Client: An arginine juts from a helix of my target, a Spirochaetales lactate dehydrogenase, and meets glutamates on my 92-residue minibinder.

The target is: MVKISIKEAKEKITRIFANVGMNEEEGAILAQMLVEADQRGVNSHGILCTARYVRLIREGKMRPNMSYSVVRDNGTVAVWDGNRSSGQMLGYRGMEEAMKKAREHGVGIVCVKGCNHFGALAYYSQMAQRAGMIGITLGTGDSTMAPFGGCEKVIGNNPVAVAVPADKQVSPVLDMAMTVVANGKITNMRRQGATEIPEGWGLDHDGLPTTSMKDYYTVPPMAGYKGWGMAVMVDILAGTLFGGGTGDRAKDVSEGPSLFIMALDIDAFNDKARYLEDVDSRIDELKKSKPAKNNTRGILMPGEIEDGKFKASEEAGIVEVLPENLKMVNDVALEMGLEPIGTV

The starting binder is: SDDDPNSEEGKERRKDAIYEARVFIKSLLAEAKQKYEDYGDPQVVAIMYGSNEDELQSYLNEIKPIVGEDMAEELMDEFNDGTEALIKEVNS

Predicted structure:
């Protein structure tokens, strides 16, 4: 890991995005989202994505600036066609609109179709959390697994993120996908000479359970029919409900993946001060419960470690990134005739 | 034109896309290792394997027209090898 200035990183990545036609406001927002992912230890969605998005813009697969149309809007719910705009920008603006609707009506929902890679869903849910609301975001992904009882890869990992505000306690954040055992785990076992796989890990081409490496084709859903059920509900809510891309269509440049974005105004449900007291009290109760004997870290709320990293990084004005990720960003900058990001 | 995969520009795009993919693979592996260190649970690497594979596959699908099917499979194999080595490391 190497250390870089947060301020410098945001400024210079914004300039990289401006070089490919992004306006300054949107480029700064996108740069902020990428740097924050590294600040939370989510390096796969951090500054590395700068090069990926420059490539997609240059290839004409992603529009440099937001250009969306409103398909439906009834005040509480909107459906947007993102027109191949940045999935991260659509998620950001979608949550801003969902929060605006929630302030007016108690609940706000923005569904987005026609987007690109949308990064980590937790960011959008945390926008609501930071504003003192509940944020819920669902997304569709490319076909990576077979249905429960099926034999074809036709549904995506379909991630879910939920963030709720606390006051004095850490505010919980869930960010999960519906993945189970990776196909690559089984493929590697085959390459190392295994002739069998663990029971419950593999399906053959007819969708039948197998322990035979020779017959292995794909993996079943996480937790069997329960993971399948969750994946189906996300596929419908974040895709089919509003004509968004699902499965194989989620990778199609004309359809892309899709998002379901919701904000809840806590004042619509309860006195907000009372909610904050009660959620802080409940988190305290959970964390004070007796830990397992082998637990040396205590009971952690979802997202607690990542939040701690973010807060430390913010206070220091410094973020730790992988040297190779920094080099890739700096190679793009130098190619454009721009100044590289320095280490501190 | 610039979209021709057989042009000198197309060949350079192929090299750049392969390099990007390898850096992405390193990032996924480093993230999994860091999560193991943070949570103190060797199972975290195995739990993350599926979602990391899905993220890499999504990326490989974007570049497959540039790098070809055989290279995309080779890059997935590199990720799988790296993840297996990490699983052995954290379980030792």
């Amino acid at each position: 890991m190497v250390k870089i200035s947060i301020k410098e990183a945001k400024e210079k990545i914004t300039r990289i995005f401006a070089n490919v036609g992004m306006n300054e406001e949107e480029g700064a927002i996108l740069a902020q989202m990428l740097v924050e992912a590294d600040q939370r230890g989510v390096n796969s969605h951090g500054i590395l994505c700068t090069a990926r998005y420059v490539r997609l813009i240059r290839e004409g697969k992603m529009r440099p600036n937001m250009s969306y149309s409103v398909v439906r809007d009834n005040g509480t719910v909107a459906v947007w066609d993102g027109n191949r705009s940045s999935g991260q920008m659509l998620g950001y603006r979608g949550m801003e609109e969902a929060m605006k609707k929630a302030r007016e009506h108690g609940v706000g929902i923005v569904c987005v179709k026609g987007c690109n890679h949308f990064g980590a869903l937790a960011y959008y849910s945390q926008m609501a959390q930071r504003a003192g609301m509940i944020g819920i975001t669902l997304g569709t992904g490319d076909s990576t697994m077979a249905p429960f009882g099926g034999c074809e890869k036709v549904i995506g990992n379909n991630p879910v993120a939920v963030a709720v505000p606390a006051d004095k306690q850490v505010s919980p954040v869930l960010d999960m996908a519906m993945t189970v055992v990776a196909n690559g785990k089984i493929t590697n076992m085959r390459r190392q000479g295994a002739t069998e796989i663990p029971e419950g890990w593999g399906l053959d081409h007819d969708g039948l359970p197998t322990t035979s490496m020779k017959d292995y084709y794909t993996v079943p859903p996480m937790a069997g029919y329960k993971g399948w059920g969750m994946a189906v509900m996300v596929d419908i809510l974040a895709g089919t409900l509003f004509g968004g891309g699902t499965g194989d269509r989620a990778k199609d440049v004309s359809e892309g993946p899709s998002l379901f974005i919701m904000a809840l105004d806590i004042d619509a449900f309860n006195d907000k001060a009372r909610y904050l007291e009660d959620v802080d009290s409940r988190i305290d109760e959970l964390k004070k419960s007796k830990p397992a004997k082998n637990n040396t870290r205590g009971i952690l709320m979802p997202g607690e470690i990542e939040d701690g990293k973010f807060k430390a990084s913010e206070e220091a004005g410094i973020v730790e990134v992988l040297p190779e990720n920094l080099k890739m960003v700096n190679d793009v900058a130098l190619e454009m005739g721009l100044e590289p990001i320095g280490t501190v | 034109s610039d979209d021709d995969p057989n042009s000198e520009e197309g060949k350079e795009r192929r090299k750049d896309a392969i390099y990007e993919a390898r850096v992405f693979i390193k990032s996924l592996l480093a993230e999994a290792k860091q999560k193991y260190e943070d949570y103190g649970d060797p199972q975290v690497v195995a739990i993350m394997y599926g979602s990391n594979e899905d993220e890499l596959q999504s990326y490989l699908n974007e570049i497959k027209p540039i790098v070809g099917e055989d290279m995309a499979e080779e890059l997935m194999d590199e990720f799988n090898d790296g993840t297996e080595a990490l699983i052995k490391e954290v379980n030792s």

Consultant: Every structure and binding outcome we discuss is a computational prediction, not a measurement.

Client: Does E84->V, in binder helix 3, weaken or strengthen binding?

Consultant: It strengthens predicted binding and becomes the running best. Valine keeps the contact with target N188 but gives up a salt bridge to target K185. That bridge may be worth little, though the contacts don't explain the gain.

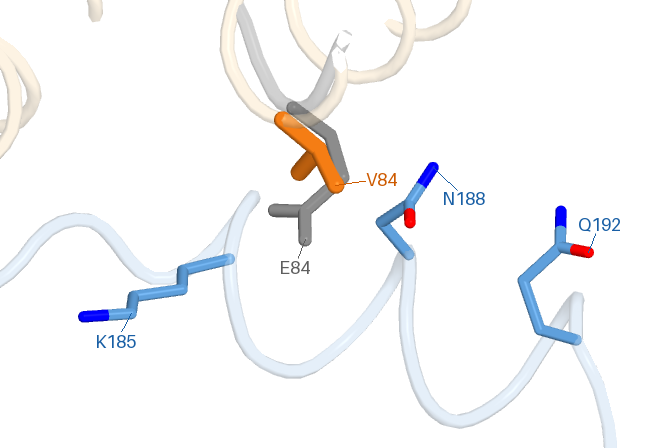
E84->V beside target K185, N188 and Q192, with the old side chain gray, the new one orange and target residues blue. The close-ups each come from a single predicted structure, whose polar contacts are dashed; the description keeps to bonds found in a majority of the models.

Client: Does E37->P, in helix 1, make the binder less effective?

Consultant: Yes, far less, by prediction. The backbone of binder E37 hydrogen-bonds to target R297, and with proline no reliable complex emerges. Proline may distort the helix that positions this bond.

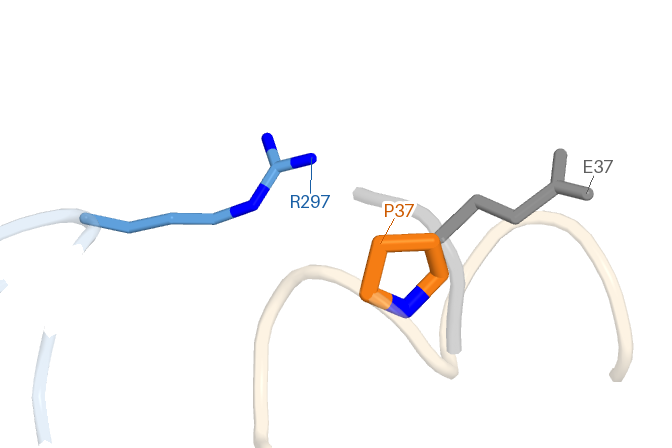
E37->P beside target R297.

Client: What's the effect of Y49->R with E55->Q, in helix 2?

Consultant: Negative, the prediction says. The tyrosine lies against target A182, G184 and K185 and bonds to the K185 backbone. Arginine loses that bond and brings positive charge near the lysine. Repulsion is plausible, but binder Q55, now hydrogen-bonded to target H45, could also contribute.

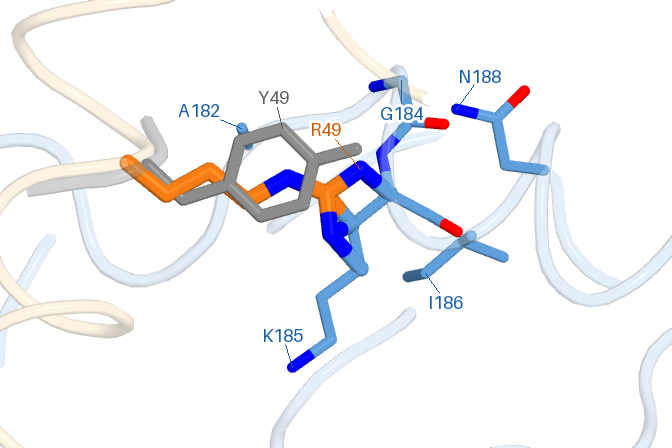
Y49->R near target A182, G184 and K185.

Client: Suppose helix 1 carries A30->V and K35->R. Is it a poorer binder?

Consultant: No, it's predicted to be about as good. Valine rests on target L322 as alanine does, and arginine preserves the salt bridge to target E306. The running best still carries only E84->V.

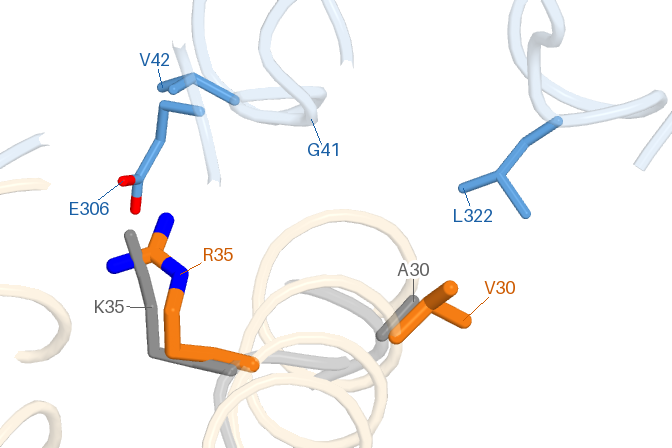
K35->R and A30->V with target E306 and L322.

Client: Do S51->E and D54->S, in helix 2, weaken or strengthen binding?

Consultant: Neither; computed binding is about steady, and neither is kept. Binder S51 only grazes target A177, whereas glutamate reaches target T179. Serine at 54 trades a hydrogen bond to target T144 for contact with target N157. These effects may be small, or may cancel.

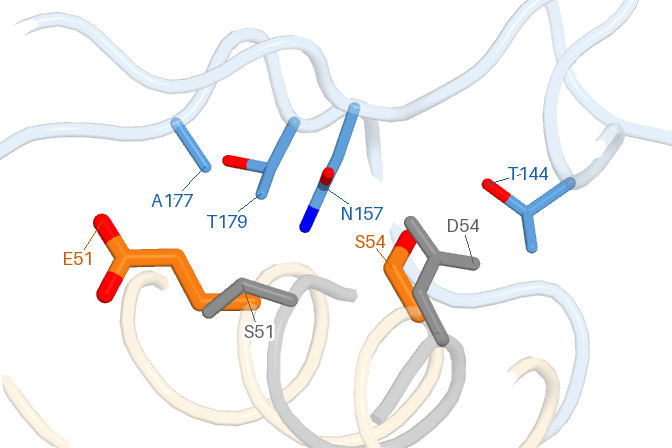
D54->S and S51->E among target T144, N157, A177 and T179.

Client: Do E62->P and N80->S render the binder less effective?

Consultant: Yes, less effective in the model. Binder E62, in helix 2, forms salt bridges with target R52 and R55 and touches L56. Proline offers only a backbone hydrogen bond to target K61. Serine at 80 retains contact with target G184, so the lost bridges are the likelier cause.

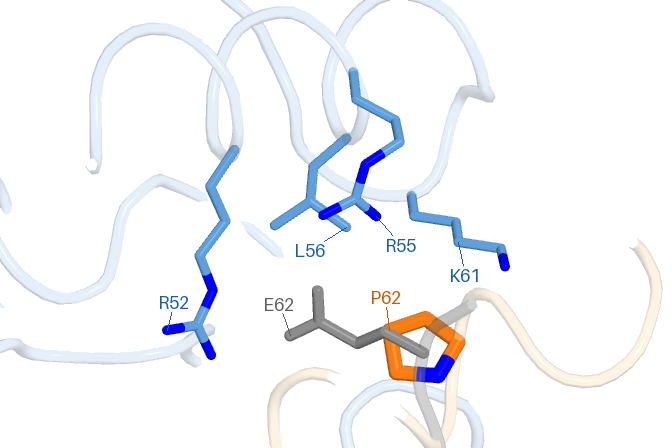
E62->P near target R52, R55, L56 and K61.

Client: What's the effect of E62->L alone, briefly?

Consultant: Strongly negative, as predicted. The binder no longer finds a dependable placement. Leucine suits a helix but cannot pair with target R52 and R55, which suggests that the glutamate's charge matters.

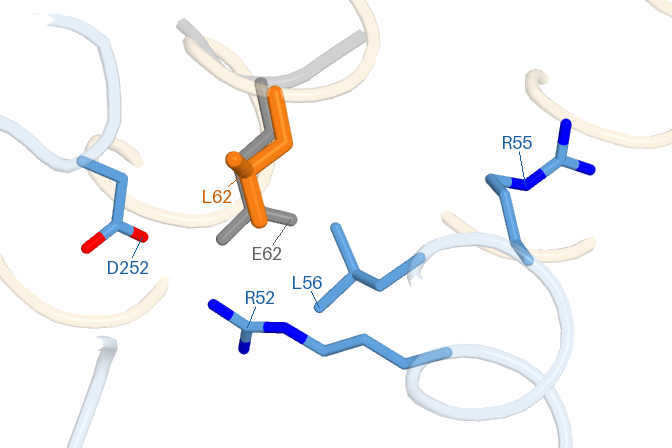
E62->L near target R52, R55 and L56.

Client: Suppose S51->H is present. Does the binder get poorer?

Consultant: Yes, it's expected to be much poorer. Serine and histidine both merely brush target A177, so the contacts leave this drop unexplained.

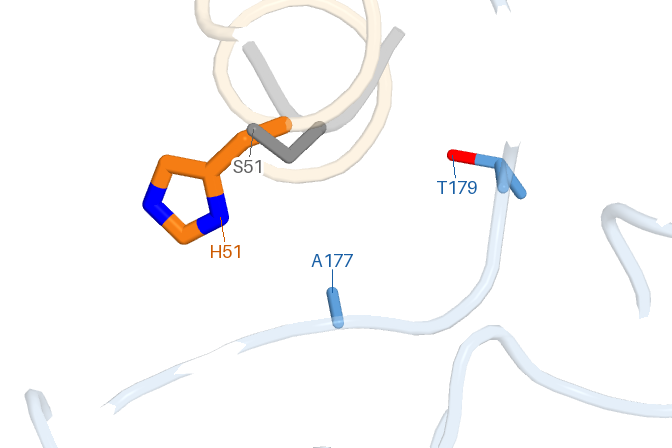
S51->H beside target A177 and T179.

Client: Do E31->Y and D81->N weaken or strengthen binding?

Consultant: They weaken predicted binding greatly. Binder E31, in helix 1, hydrogen-bonds to the side chain and backbone of target S44; tyrosine just leans on target G41 and V42. In helix 3, asparagine at 81 loses the salt bridge to target R191 and the hydrogen bond to N188. Either loss could be responsible.

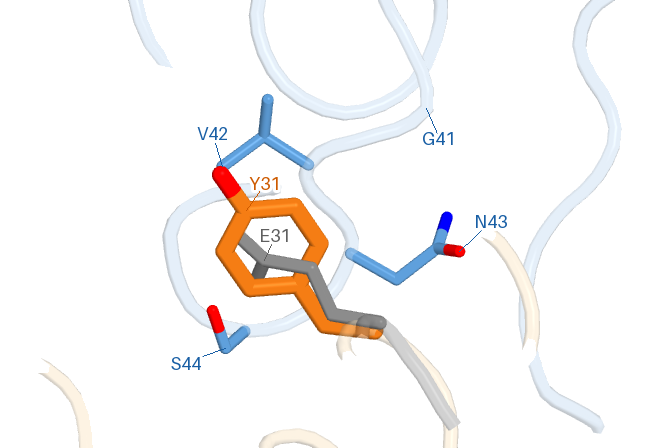
E31->Y against target G41, V42, N43 and S44.

Client: Do E31->V and I63->E leave the binder less effective?

Consultant: Yes, far less, with no trustworthy complex predicted. Valine cannot reproduce the glutamate's bonds to target S44. Binder I63 hardly reaches target R55, and a charge there might disturb the binder's own packing. The two effects can't be separated.

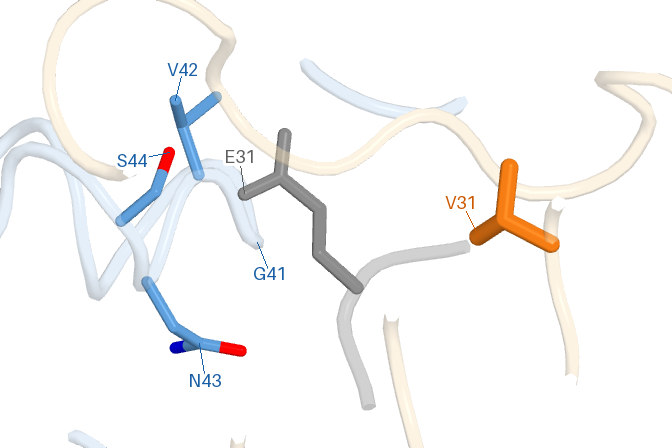
E31->V laid onto the earlier design's pose, near target V42 and S44.

Client: And the effect of E62->R with I63->E, in short?

Consultant: Sharply negative in the prediction. Arginine at 62 pairs with target D142, but abandons the bridges to target R52 and R55 and sits near R52's like charge. Binder E63 picks up R55, apparently without making up the loss.

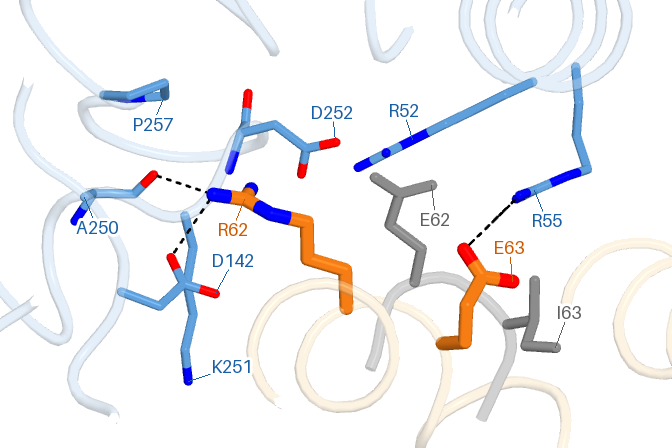
E62->R and I63->E among target R52, R55 and D142.

Client: Suppose we have K26->N and Y59->F. Is the binder poorer?

Consultant: No, it's predicted to be better, and both join E84->V in the running best. In helix 1, the shorter asparagine largely withdraws from target E324. In helix 2, phenylalanine stays against target R52, so the tyrosine's hydroxyl seems dispensable. Binder S27 also gains contact with target N43. Neither change can take the credit alone.

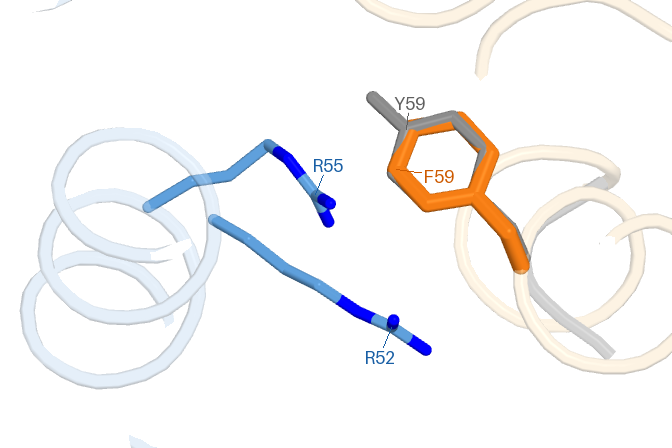
Y59->F beside target R52 and R55.

Client: Do E53->K and D54->N, in helix 2, weaken or strengthen binding?

Consultant: They weaken it in the model. Binder E53 hydrogen-bonds to the backbone of target N183 and G184. Lysine cannot accept such bonds and lies against target Y216 and V219 instead, while asparagine at 54 stays by target T144 and N157. The binder shifts, and its Y49 leaves target A182 and K185, possibly because E53 is an anchor.

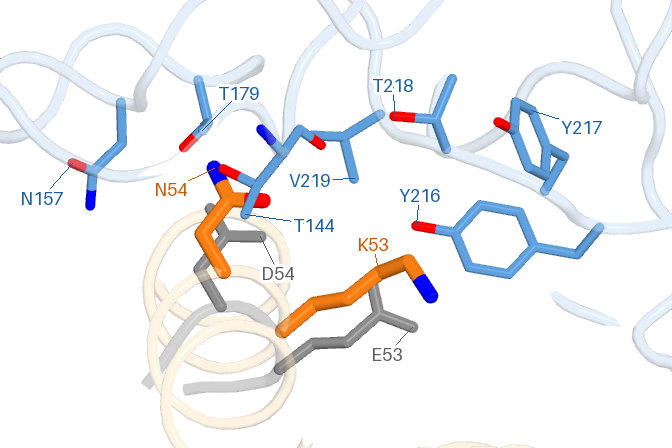
D54->N and E53->K with target T144, N157, Y216 and V219.

Client: Does Y49->D render the binder less effective?

Consultant: Yes, predicted binding falls a long way. Aspartate still touches target A182 and K185, and even gains a salt bridge to that lysine, while binder E53 loses some contact with target N183. With the arginine variant also faring worse, I infer that this patch prefers an aromatic ring to either charge.

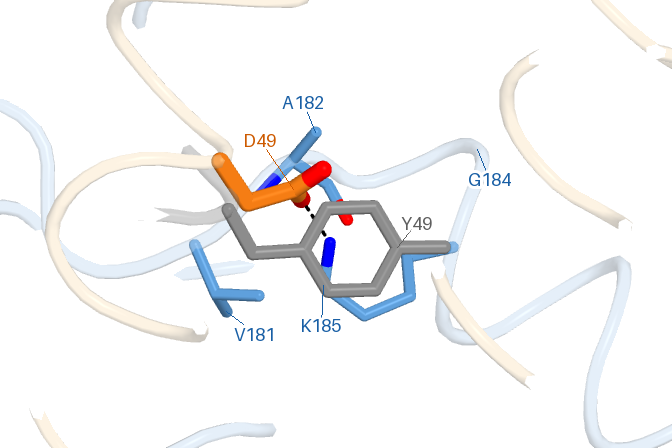
Y49->D near target A182, G184 and K185.

Client: In a word or two, what do E20->N and F59->S do to binding?

Consultant: Very negative, by prediction; no convincing bound arrangement remains. Binder E20, in helix 1, pairs with target R55 and touches M328, while binder F59 covers target R52. Removing the charge, the ring or both could explain it.

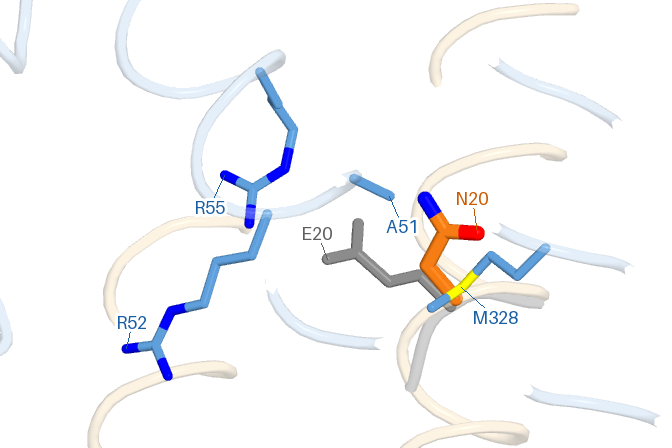
E20->N near target R52, R55 and M328.

Client: Suppose S27->A and A46->E are present. Is this a poorer binder?

Consultant: No, a better one in the model, and both are kept. Alanine in helix 1 gives up a hydrogen bond to target N325 and only skims its surroundings. Glutamate in helix 2 forms a salt bridge with target K185, which binder A46 scarcely reaches. That bridge may help, but neither change appears alone.

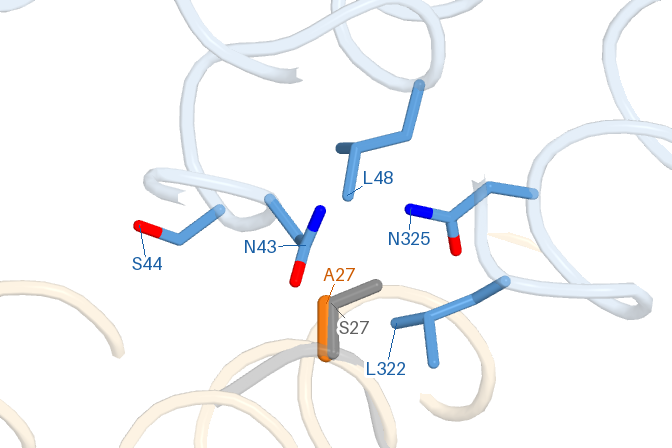
S27->A among target N43, S44, L48, L322 and N325.

Client: Which variant ranks highest overall?

Consultant: The one with K26->N, S27->A, A46->E, Y59->F and E84->V. Its predicted binding is far better than the starting design's, and its interface is modelled with confidence.

Its sequence is: SDDDPNSEEGKERRKDAIYEARVFINALLAEAKQKYEDYGDPQVVEIMYGSNEDELQSFLNEIKPIVGEDMAEELMDEFNDGTVALIKEVNS

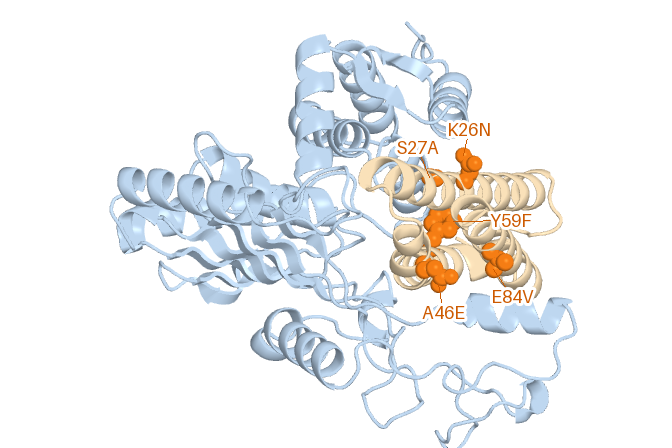
The final complex, with the target pale blue, the binder pale orange and side chains that differ from the start as orange spheres.

Client: So what does this target want from a binder?

Consultant: The predictions favor acidic side chains facing its basic ones, most clearly binder E62 against target R52 and R55. Binder E20, E46 and D81 fit that pattern opposite target R55, K185 and R191, though their evidence comes from paired changes. The same caution applies to binder E31 and E53, which accept hydrogen bonds from target S44 and the N183 and G184 backbone, respectively.

They also favor aromatic rings at binder 49 and 59, against target K185 and R52, and valine at 84 beside target N188. Binder 30 and 35 tolerate conservative changes, and the best variant has shorter side chains at 26 and 27. The predictions disfavor proline at binder 37, histidine at 51, either charge at 49 and loss of the acid at 62. An added salt bridge is no guarantee, so weigh it against what the old side chain provides.